The binder lay across a broad, mostly greasy face of the target, a VOC domain-containing protein. Strands formed the floor of this face, lined with methionine, valine, isoleucine and aromatic side chains. Acidic residues sat among them and along the edges, and loops closed the rim. A partner there had to offer hydrophobic bulk in the middle and well-placed polar or positive groups around it.

The structures and outcomes were computed, not measured: each effect described here rests on how a structure prediction model scored the interface. A mutant became the new parent sequence only if its predicted binding improved; otherwise its replacements were dropped.

Target sequence: MTGRVVHFEIPAEDEERARNFYNAAFGWNIQPMPEMNYNIVMTTPSDDQGMPKEPGAINGGMFRREGELKTPIITLDVEDIDAALEKVGSLGGSTVEAKMAVGDMGFAAYFRDSEGNLMGLWQTAADSGG

Starting binder, the first parent sequence: QLFSLELSFAIMLARADNKDKKSMRKPLKKYFKMVGGGDDDEEEADRLIEKIVNSDDEDEFARAMKKFMKFMRRLMRRRRRRR

This is the structural model for those sequences.
């Protein structure tokens, strides 16, 4: 029940240009949060109440590119980030950012896979769903 | 079951530098609007936001954020389209 793709993050050199591109091409609604240096990306074309109408649709984020990161980050849902990072390490990957708490919603982490791709992890807190 | 929009907001928080809690007021208010918050909900949302931005330590911040996110979840569930 783990390892599913639940989120993505797009690095952008010019955030306004990228927001306009995805809105025009695919109808994405991208809400800038400049105080957080981030953009919330909603992939449904209408006023999404957080529950997409189509199965499999996911939302994401967009941030200003820093350094050489030019590819999207894919975030995987896992039950135990510490166990996942240990497994990543044993399989030729490496930890980039260890488990960090995000309020009481859950935890996030970042790793590089065996090919050097930057990837994210999300672990939902036990009580957040119910 | 974490709403997809809620996860995107959570990842935003994970990437943010949390040194300036006051800078979160506008993003939190914008999220309230994105989840469908209206005039009838605004006073409670503002009260919860102020508890977050004026929190004194990590525990207080976490408790305030928890209450805010629970309220946002309630709003998302109430605004479901049907018909």
């Amino acid at each position: 029940m783990t390892g599913r793709v639940v989120h993505f993050e797009i690095p952008a050199e010019d955030e306004e240009r990228a927001r306009n591109f995805y809105n025009a091409a695919f109808g994405w609604n991208i809400q800038p949060m400049p105080e957080m240096n981030y953009n919330i990306v909603m992939t449904t074309p209408s006023d999404d109440q957080g529950m997409p109408k189509e199965p499999g649709a996911i939302n994401g984020g967009m941030f200003r590119r820093e350094g050489e990161l030019k590819t999207p980050i894919i975030t995987l849902d896992v039950e135990d980030i510490d166990a996942a990072l240990e497994k990543v390490g044993s399989l030729g990957g490496s930890t980039v950012e260890a488990k960090m708490a995000v309020g009481d919603m859950g935890f996030a982490a970042y790793f590089r896979d065996s090919e050097g791709n930057l990837m994210g992890l999300w672990q939902t807190a036990a009580d957040s769903g119910g | 079951q974490l709403f997809s929009l809620e996860l995107s907001f959570a990842i935003m928080l994970a990437r943010a530098d949390n040194k300036d809690k006051k800078s979160m007021r506008k993003p939190l208010k914008k999220y309230f609007k994105m989840v469908g918050g209206g005039d009838d909900d605004e006073e409670e949302a503002d009260r919860l936001i102020e508890k977050i931005v004026n929190s004194d330590d990590e525990d207080e911040f976490a408790r305030a954020m928890k209450k805010f996110m629970k309220f946002m979840r309630r709003l998302m569930r109430r605004r479901r389209r049907r018909r």

In the starting model, the binder's first helix crossed the middle of the face. Its Leu7 and Ile11 met the target's His7 and Trp122, Met12 sat among Met33, Met36, Tyr38 and Ile40, and Arg15 paired with Glu9. The second helix placed Lys30 by Gln31 and Pro32, and the fourth ran past Asp104 and Met105.

The first mutant combined Leu2→Met, Ser8→Ala and Ala10→Leu, and its predicted binding was improved, so all three replacements were carried forward. On the first helix, Ser8 had hydrogen-bonded to the target's His7 and to the backbone of Gly60; Ala8 gave up both bonds but stayed against Ile40. Leu10 kept Ala10's contacts with Met105 and Trp122 and added Val102, while Met2, in the leading loop, reached Trp122. Lys66 lost its salt bridge with Asp104. The added hydrophobic contact probably outweighed the lost polar ones, though the three changes were not separated.

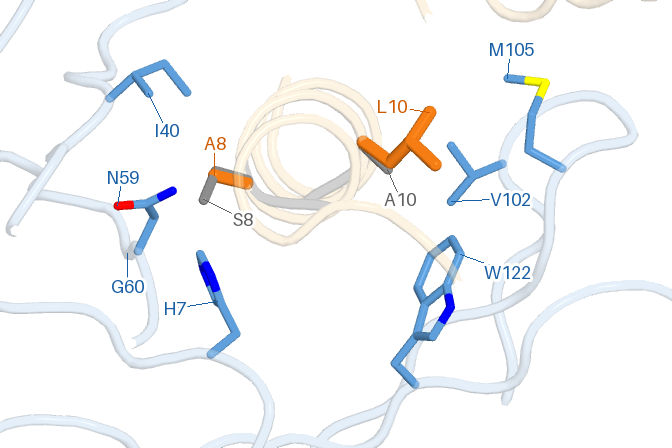
Ser8→Ala and Ala10→Leu near the target's His7, Ile40, Gly60, Val102, Met105 and Trp122, with the old side chains in gray, the new ones in orange and the target in blue. In every panel, a dashed line is a polar contact in that particular model; only those that persist from model to model count as bonds in the text.

Next came Leu10→Thr, Arg15→Ile and Arg80→Glu. Predicted binding was greatly reduced, and the model no longer gave a dependable placement from which to read new contacts. In the parent sequence, Leu10 filled a greasy spot by Val102, Met105 and Trp122, while Arg15 paired with Glu9, hydrogen-bonded to Tyr110 and lay against Tyr38 and Phe63. Isoleucine cannot replace that charge, which may explain part of the loss.

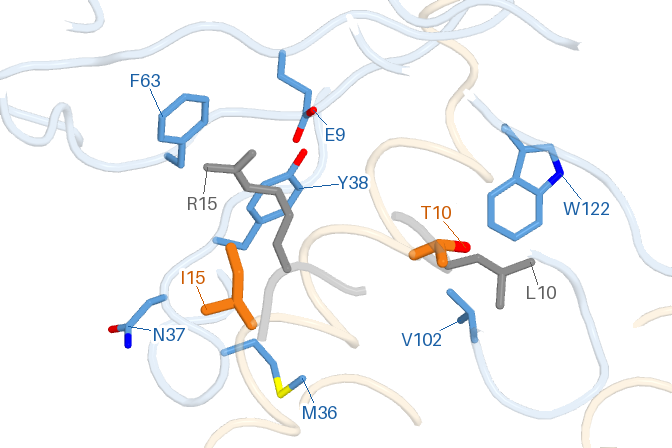
Leu10→Thr and Arg15→Ile, laid onto the parent's pose, near the target's Glu9, Tyr38, Phe63, Val102 and Trp122.

The mutant with Met2→Leu, Leu7→Trp and Met34→Trp also had greatly reduced predicted binding. Leu2 still touched Trp122, but Trp7 lost His7 while keeping Val6 and Trp122. On the second helix, Trp34 exchanged Met42 for Met33. Contacts elsewhere slipped too: Leu5 left Met42, and Leu13 left Val102. The two bulky tryptophans perhaps forced the helices to shift.

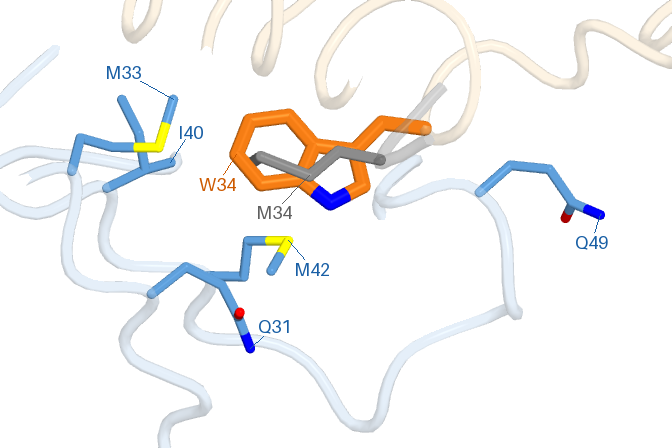
Met34→Trp beside the target's Gln31, Met33, Ile40 and Met42.

Ala8→His, Leu10→Tyr and Arg15→Asn were then tried together, and predicted binding was again strongly reduced, with no trustworthy arrangement of the new side chains. Ala8 had been a small residue against Ile40, and Leu10 a compact one by Val102, Met105 and Trp122. Larger, more polar side chains probably suited those spots poorly, while Asn15 lacked the charge that had faced Glu9.

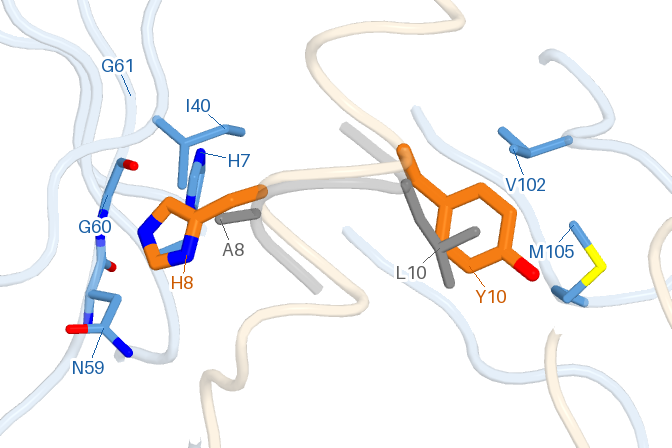
Ala8→His and Leu10→Tyr, laid onto the parent's pose, near the target's His7, Ile40, Gly60, Val102 and Met105.

With Ala8→Leu, Met12→Gln and Lys66→His, predicted binding was far lower than the parent's, and the new contacts could not be read reliably. Met12 had been surrounded by Met33, Met36, Tyr38 and Ile40. Glutamine is similar in length but polar, a likely poor match for such greasy neighbors. The contributions of Leu8 and His66 remained unresolved.

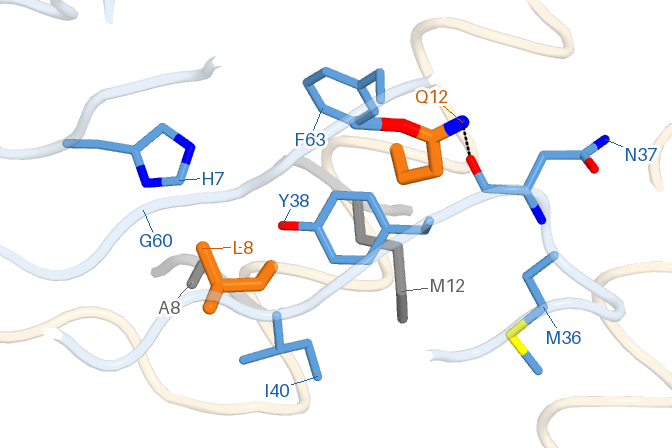
Ala8→Leu and Met12→Gln near the target's Met36, Tyr38, Ile40 and Gly60.

The replacements Ile11→Arg, Leu13→Tyr and Arg79→His left predicted binding greatly reduced, and the binder's position became uncertain. Ile11 had nestled against His7 and Trp122, Leu13 against Val102, and Arg79, on the fourth helix, had hydrogen-bonded to Gln49. A positive charge at position 11, with no acidic partner assured, was plausibly costly.

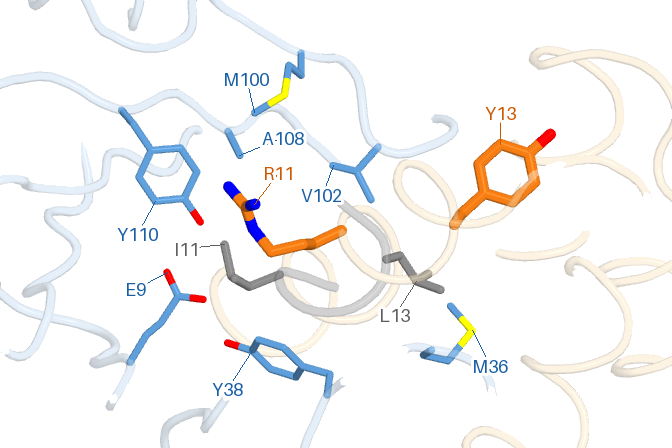
Ile11→Arg and Leu13→Tyr, laid onto the parent's pose, near the target's Glu9, Met36, Val102, Ala108 and Tyr110.

In the mutant carrying Phe9→Leu, Met12→Trp and Lys30→Arg, predicted binding was reduced by a large margin. Trp12 gained a hydrogen bond to the backbone of Met36 but lost Met33 and Ile40. Arg30 formed a salt bridge with Glu35, yet gave up Gln31 and the hydrogen bond Lys30 had made to the backbone of Pro32. Position 9 made only slight contact before and after. The new polar contacts evidently did not make up for the broader disruption.

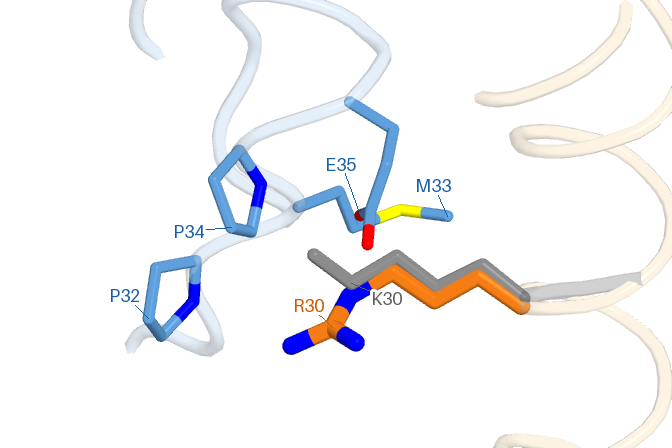
Lys30→Arg near the target's Pro32, Met33, Pro34 and Glu35, with the old binder laid onto the new pose.

Leu7→Phe, Leu13→Phe and Ser23→Tyr followed, and the model predicted much weaker binding. Phe7 held on to Val6 and Trp122 but lost His7, Phe13 moved from Val102 to Met36, and Tyr23 settled against Glu35. Met2 also lost Trp122, and Lys30 lost Gln31. Larger aromatic rings in the first helix may have disturbed a close fit.

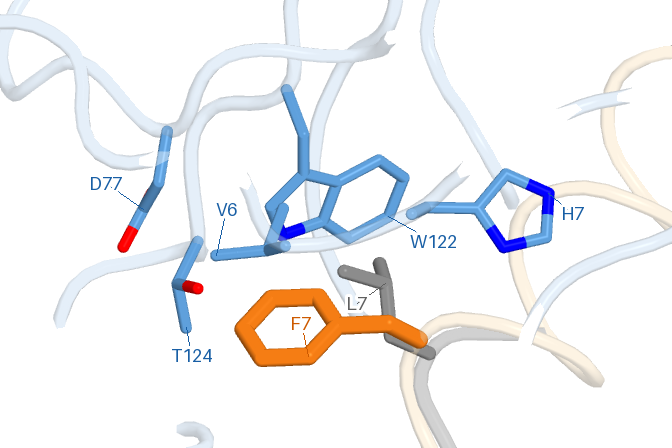
Leu7→Phe near the target's Val6, His7, Trp122 and Thr124.

For Ser4→Arg, Arg15→Asn and Arg79→Lys, predicted binding was once more heavily reduced, without a dependable pose. Ser4, at the start of the first helix, had hydrogen-bonded to the backbone of Asn59, a role suited to a short polar side chain. Asn15 again removed the positive charge opposite Glu9, a plausible contributor, although the three effects could not be told apart.

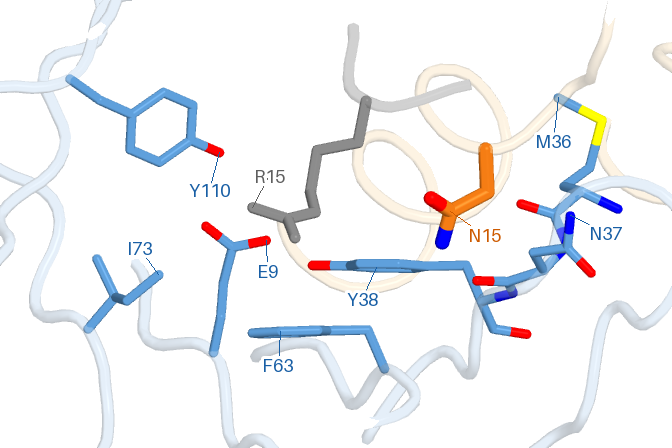
Arg15→Asn, laid onto the parent's pose, near the target's Glu9, Tyr38, Phe63 and Tyr110.

Phe3→Met, Ala14→Lys and Arg79→Val gave a mutant whose predicted binding was reduced, though less drastically. Lys14 formed a salt bridge with Glu97 and lay against Met100 and Val102, while Met3 made firmer contact with Met51. On the other side of the ledger, Val79 lost the hydrogen bond to Gln49 and Leu13 came away from Val102. Valine cannot make that side-chain hydrogen bond, which may have contributed.

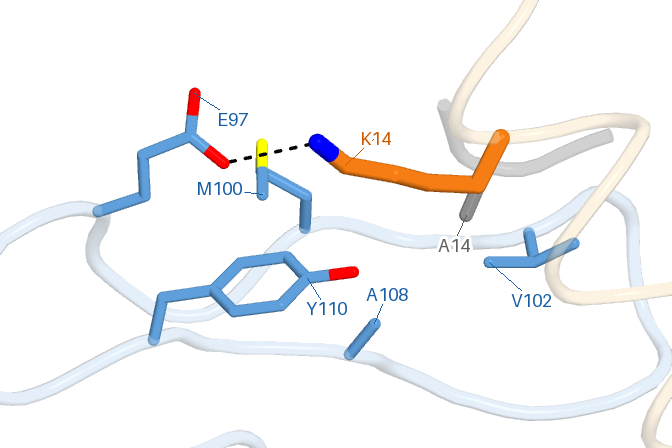
Ala14→Lys near the target's Glu97, Met100, Val102 and Ala108.

Ile11→Met, Ala62→Gly and Met65→Leu came next. Predicted binding was improved, and the three replacements joined the parent sequence. Met11 kept His7 and Trp122 and extended to Thr75 and Ala108. Leu65 stayed against Met105, and Gly62 only grazed Gly103 and Asp104. Phe61 gained Gly103, and Lys66 gained Met105. Arg15 lost its salt bridge with Glu9 but added packing against Tyr110. Methionine's longer side chain probably helped at position 11, though no mutant tested it alone.

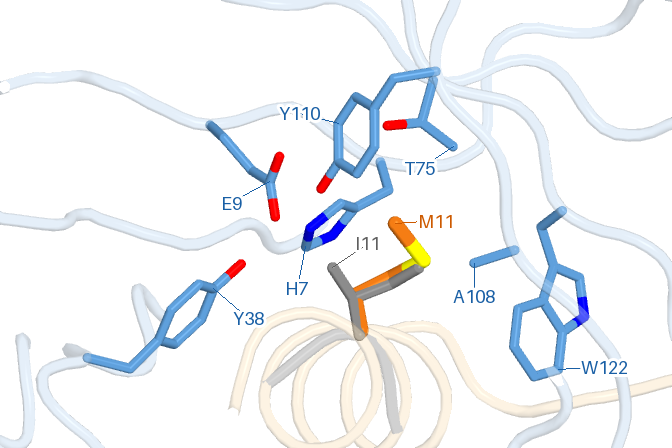
Ile11→Met near the target's His7, Thr75, Ala108 and Trp122.

Against this new parent sequence, Glu6→Tyr, Met11→Ser and Met24→Lys produced a large drop in predicted binding and no reliable contacts. Met11 had just been seen reaching His7, Thr75, Ala108 and Trp122; serine is too short and polar to replace that hydrophobic bulk, a likely part of the loss. Glu6 had made only marginal contact with Met105, and Met24 none that was steady.

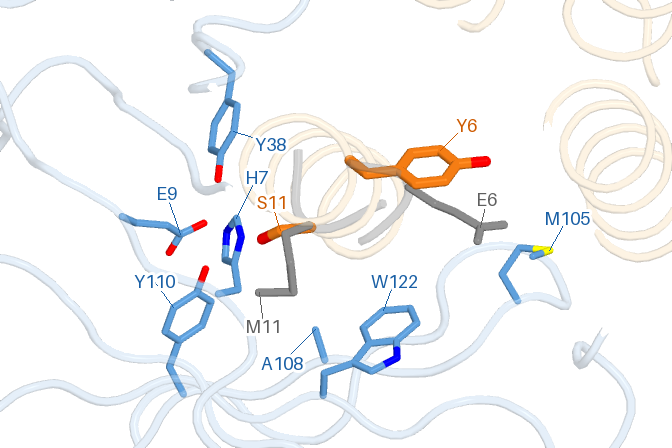
Glu6→Tyr and Met11→Ser, laid onto the parent's pose, near the target's His7, Met105, Ala108 and Trp122.

Another mutant joined Phe3→Met, Leu7→Met and Met11→Phe, and its predicted binding was reduced, though not to the extent of the largest drops. Met7 and Phe11 retained the contacts of the residues they replaced, while Met2 lost Trp122. That single loss was a thin explanation, and the contacts did not otherwise account for the result.

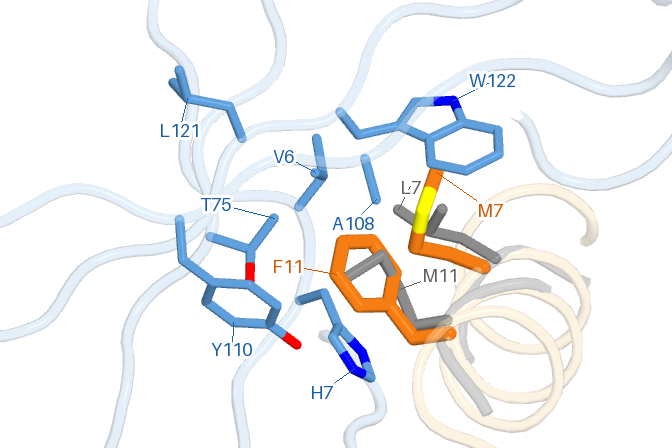
Leu7→Met and Met11→Phe near the target's Val6, His7, Thr75, Ala108 and Trp122.

When Phe9→Tyr, Ala14→Gly and Lys30→Leu were combined, predicted binding was greatly reduced. Tyr9 packed more firmly on Met33 and Ile40, but Leu30 kept only Met33, losing Gln31 and the hydrogen bond to Pro32's backbone. Gly14 touched less of the target, and Met11, Leu13 and Arg15 each lost a contact. Leucine has no polar group to replace the lysine's hydrogen bond, a plausible part of the cost.

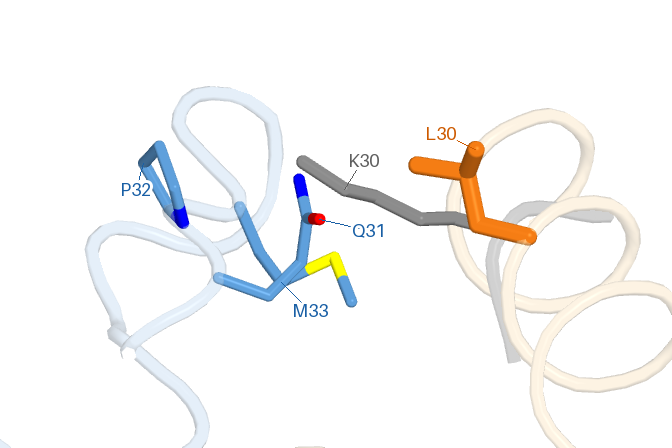
Lys30→Leu near the target's Gln31, Pro32 and Met33.

Leu10→Val, Pro27→Phe and Lys30→Tyr likewise sent predicted binding sharply down. Val10 kept Met105 and Trp122 but no longer reached Val102. Phe27 traded Glu35 for Met33, and Tyr30 lost both Gln31 and the bond to Pro32's backbone. Lys26 gained a salt bridge with Glu35, while Arg15 lost Tyr110. Valine's smaller size probably explained the missing contact at position 10, but not necessarily the whole decline.

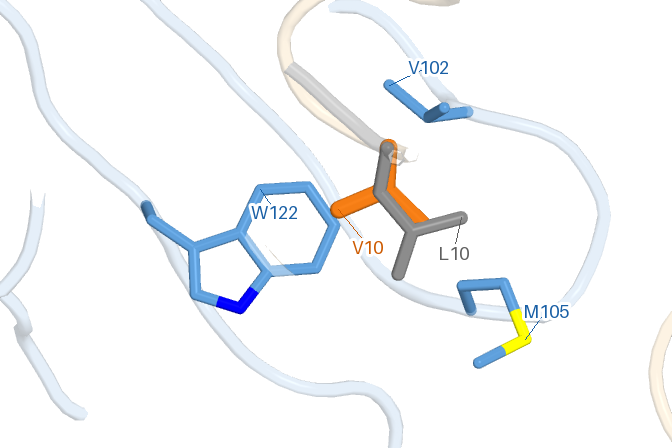
Leu10→Val near the target's Val102, Met105 and Trp122.

Leu10→Ala, Pro27→Ile and Ala62→Gly's later counterpart, Gly62→Ile, were tested next, and predicted binding was much reduced. Ala10, like valine there, lost Val102. Ile27 moved from Glu35 to Met33, and Ile62 packed against Asp104, an acidic neighbor that offers little to a greasy side chain. Lys30 gained a salt bridge with Glu35, but Ala8 lost Ile40 and Arg15 lost packing on Tyr110. The smaller side chain at position 10 was again a plausible contributor.

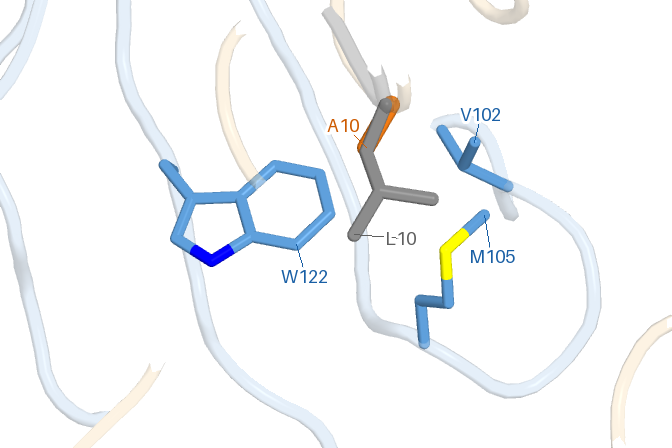
Leu10→Ala near the target's Val102, Met105 and Trp122.

Finally, Leu7→Ile, Arg77→Leu and Arg80→Val left predicted binding essentially unchanged, so the parent sequence was kept. Ile7 preserved the contacts with Val6, His7 and Trp122, consistent with its similar size and greasiness. Leu77 lost a faint touch on Gly130, and Val80 exchanged marginal contact with Pro52 and Lys53 for packing on Met51.

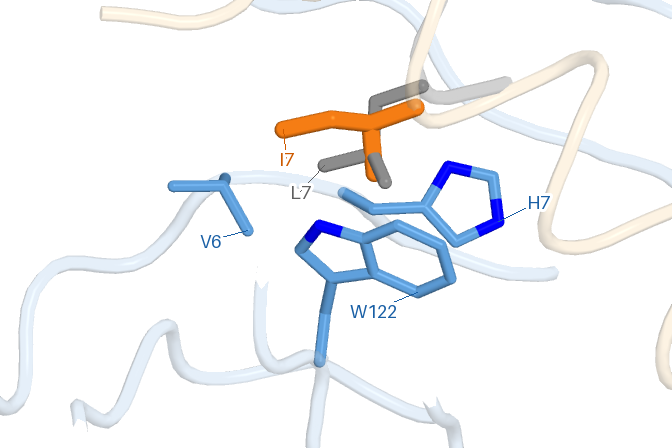
Leu7→Ile near the target's Val6, His7 and Trp122.

The overall best was therefore the parent sequence carrying Leu2→Met, Ser8→Ala, Ala10→Leu, Ile11→Met, Ala62→Gly and Met65→Leu. Its predicted binding was improved over the starting design.

Final binder sequence: QMFSLELAFLMMLARADNKDKKSMRKPLKKYFKMVGGGDDDEEEADRLIEKIVNSDDEDEFGRALKKFMKFMRRLMRRRRRRR

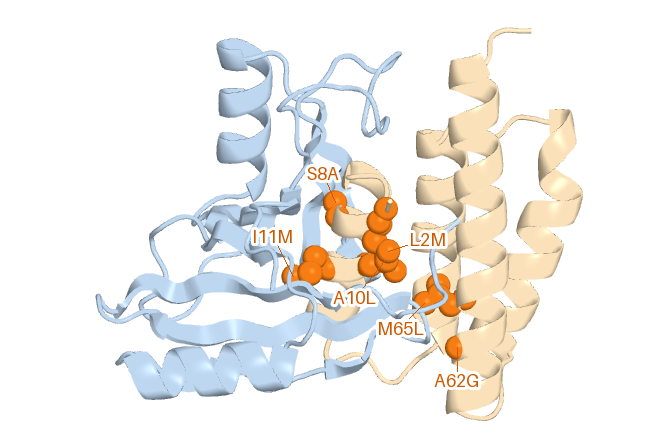
The whole final complex, with the target in pale blue, the binder in pale orange and the side chains that differ from the start shown as orange spheres.

For this target, the predictions favored a first helix that was greasy and closely fitted. Position 10 called for leucine beside Val102, Met105 and Trp122; threonine, tyrosine, valine and alanine all appeared in weaker predicted mutants. Position 11 favored methionine, with arginine, serine and phenylalanine faring worse in combination. Position 7 suited leucine, and perhaps isoleucine, better than the bulkier aromatics. Position 12 favored methionine among the target's own methionines, and position 8 a small alanine.

Around that core, the predictions favored arginine at position 15, near Glu9 and Tyr110, and lysine at position 30, where it could reach Pro32's backbone. Gaining a salt bridge with Glu35 or Glu97 did not ensure improvement. The patterns to avoid were polar or charged side chains in the greasy center, oversized rings on the first helix, and the loss of anchoring polar groups at its edge. Because replacements were tested together, these remained leanings about positions, not proven effects of single residues.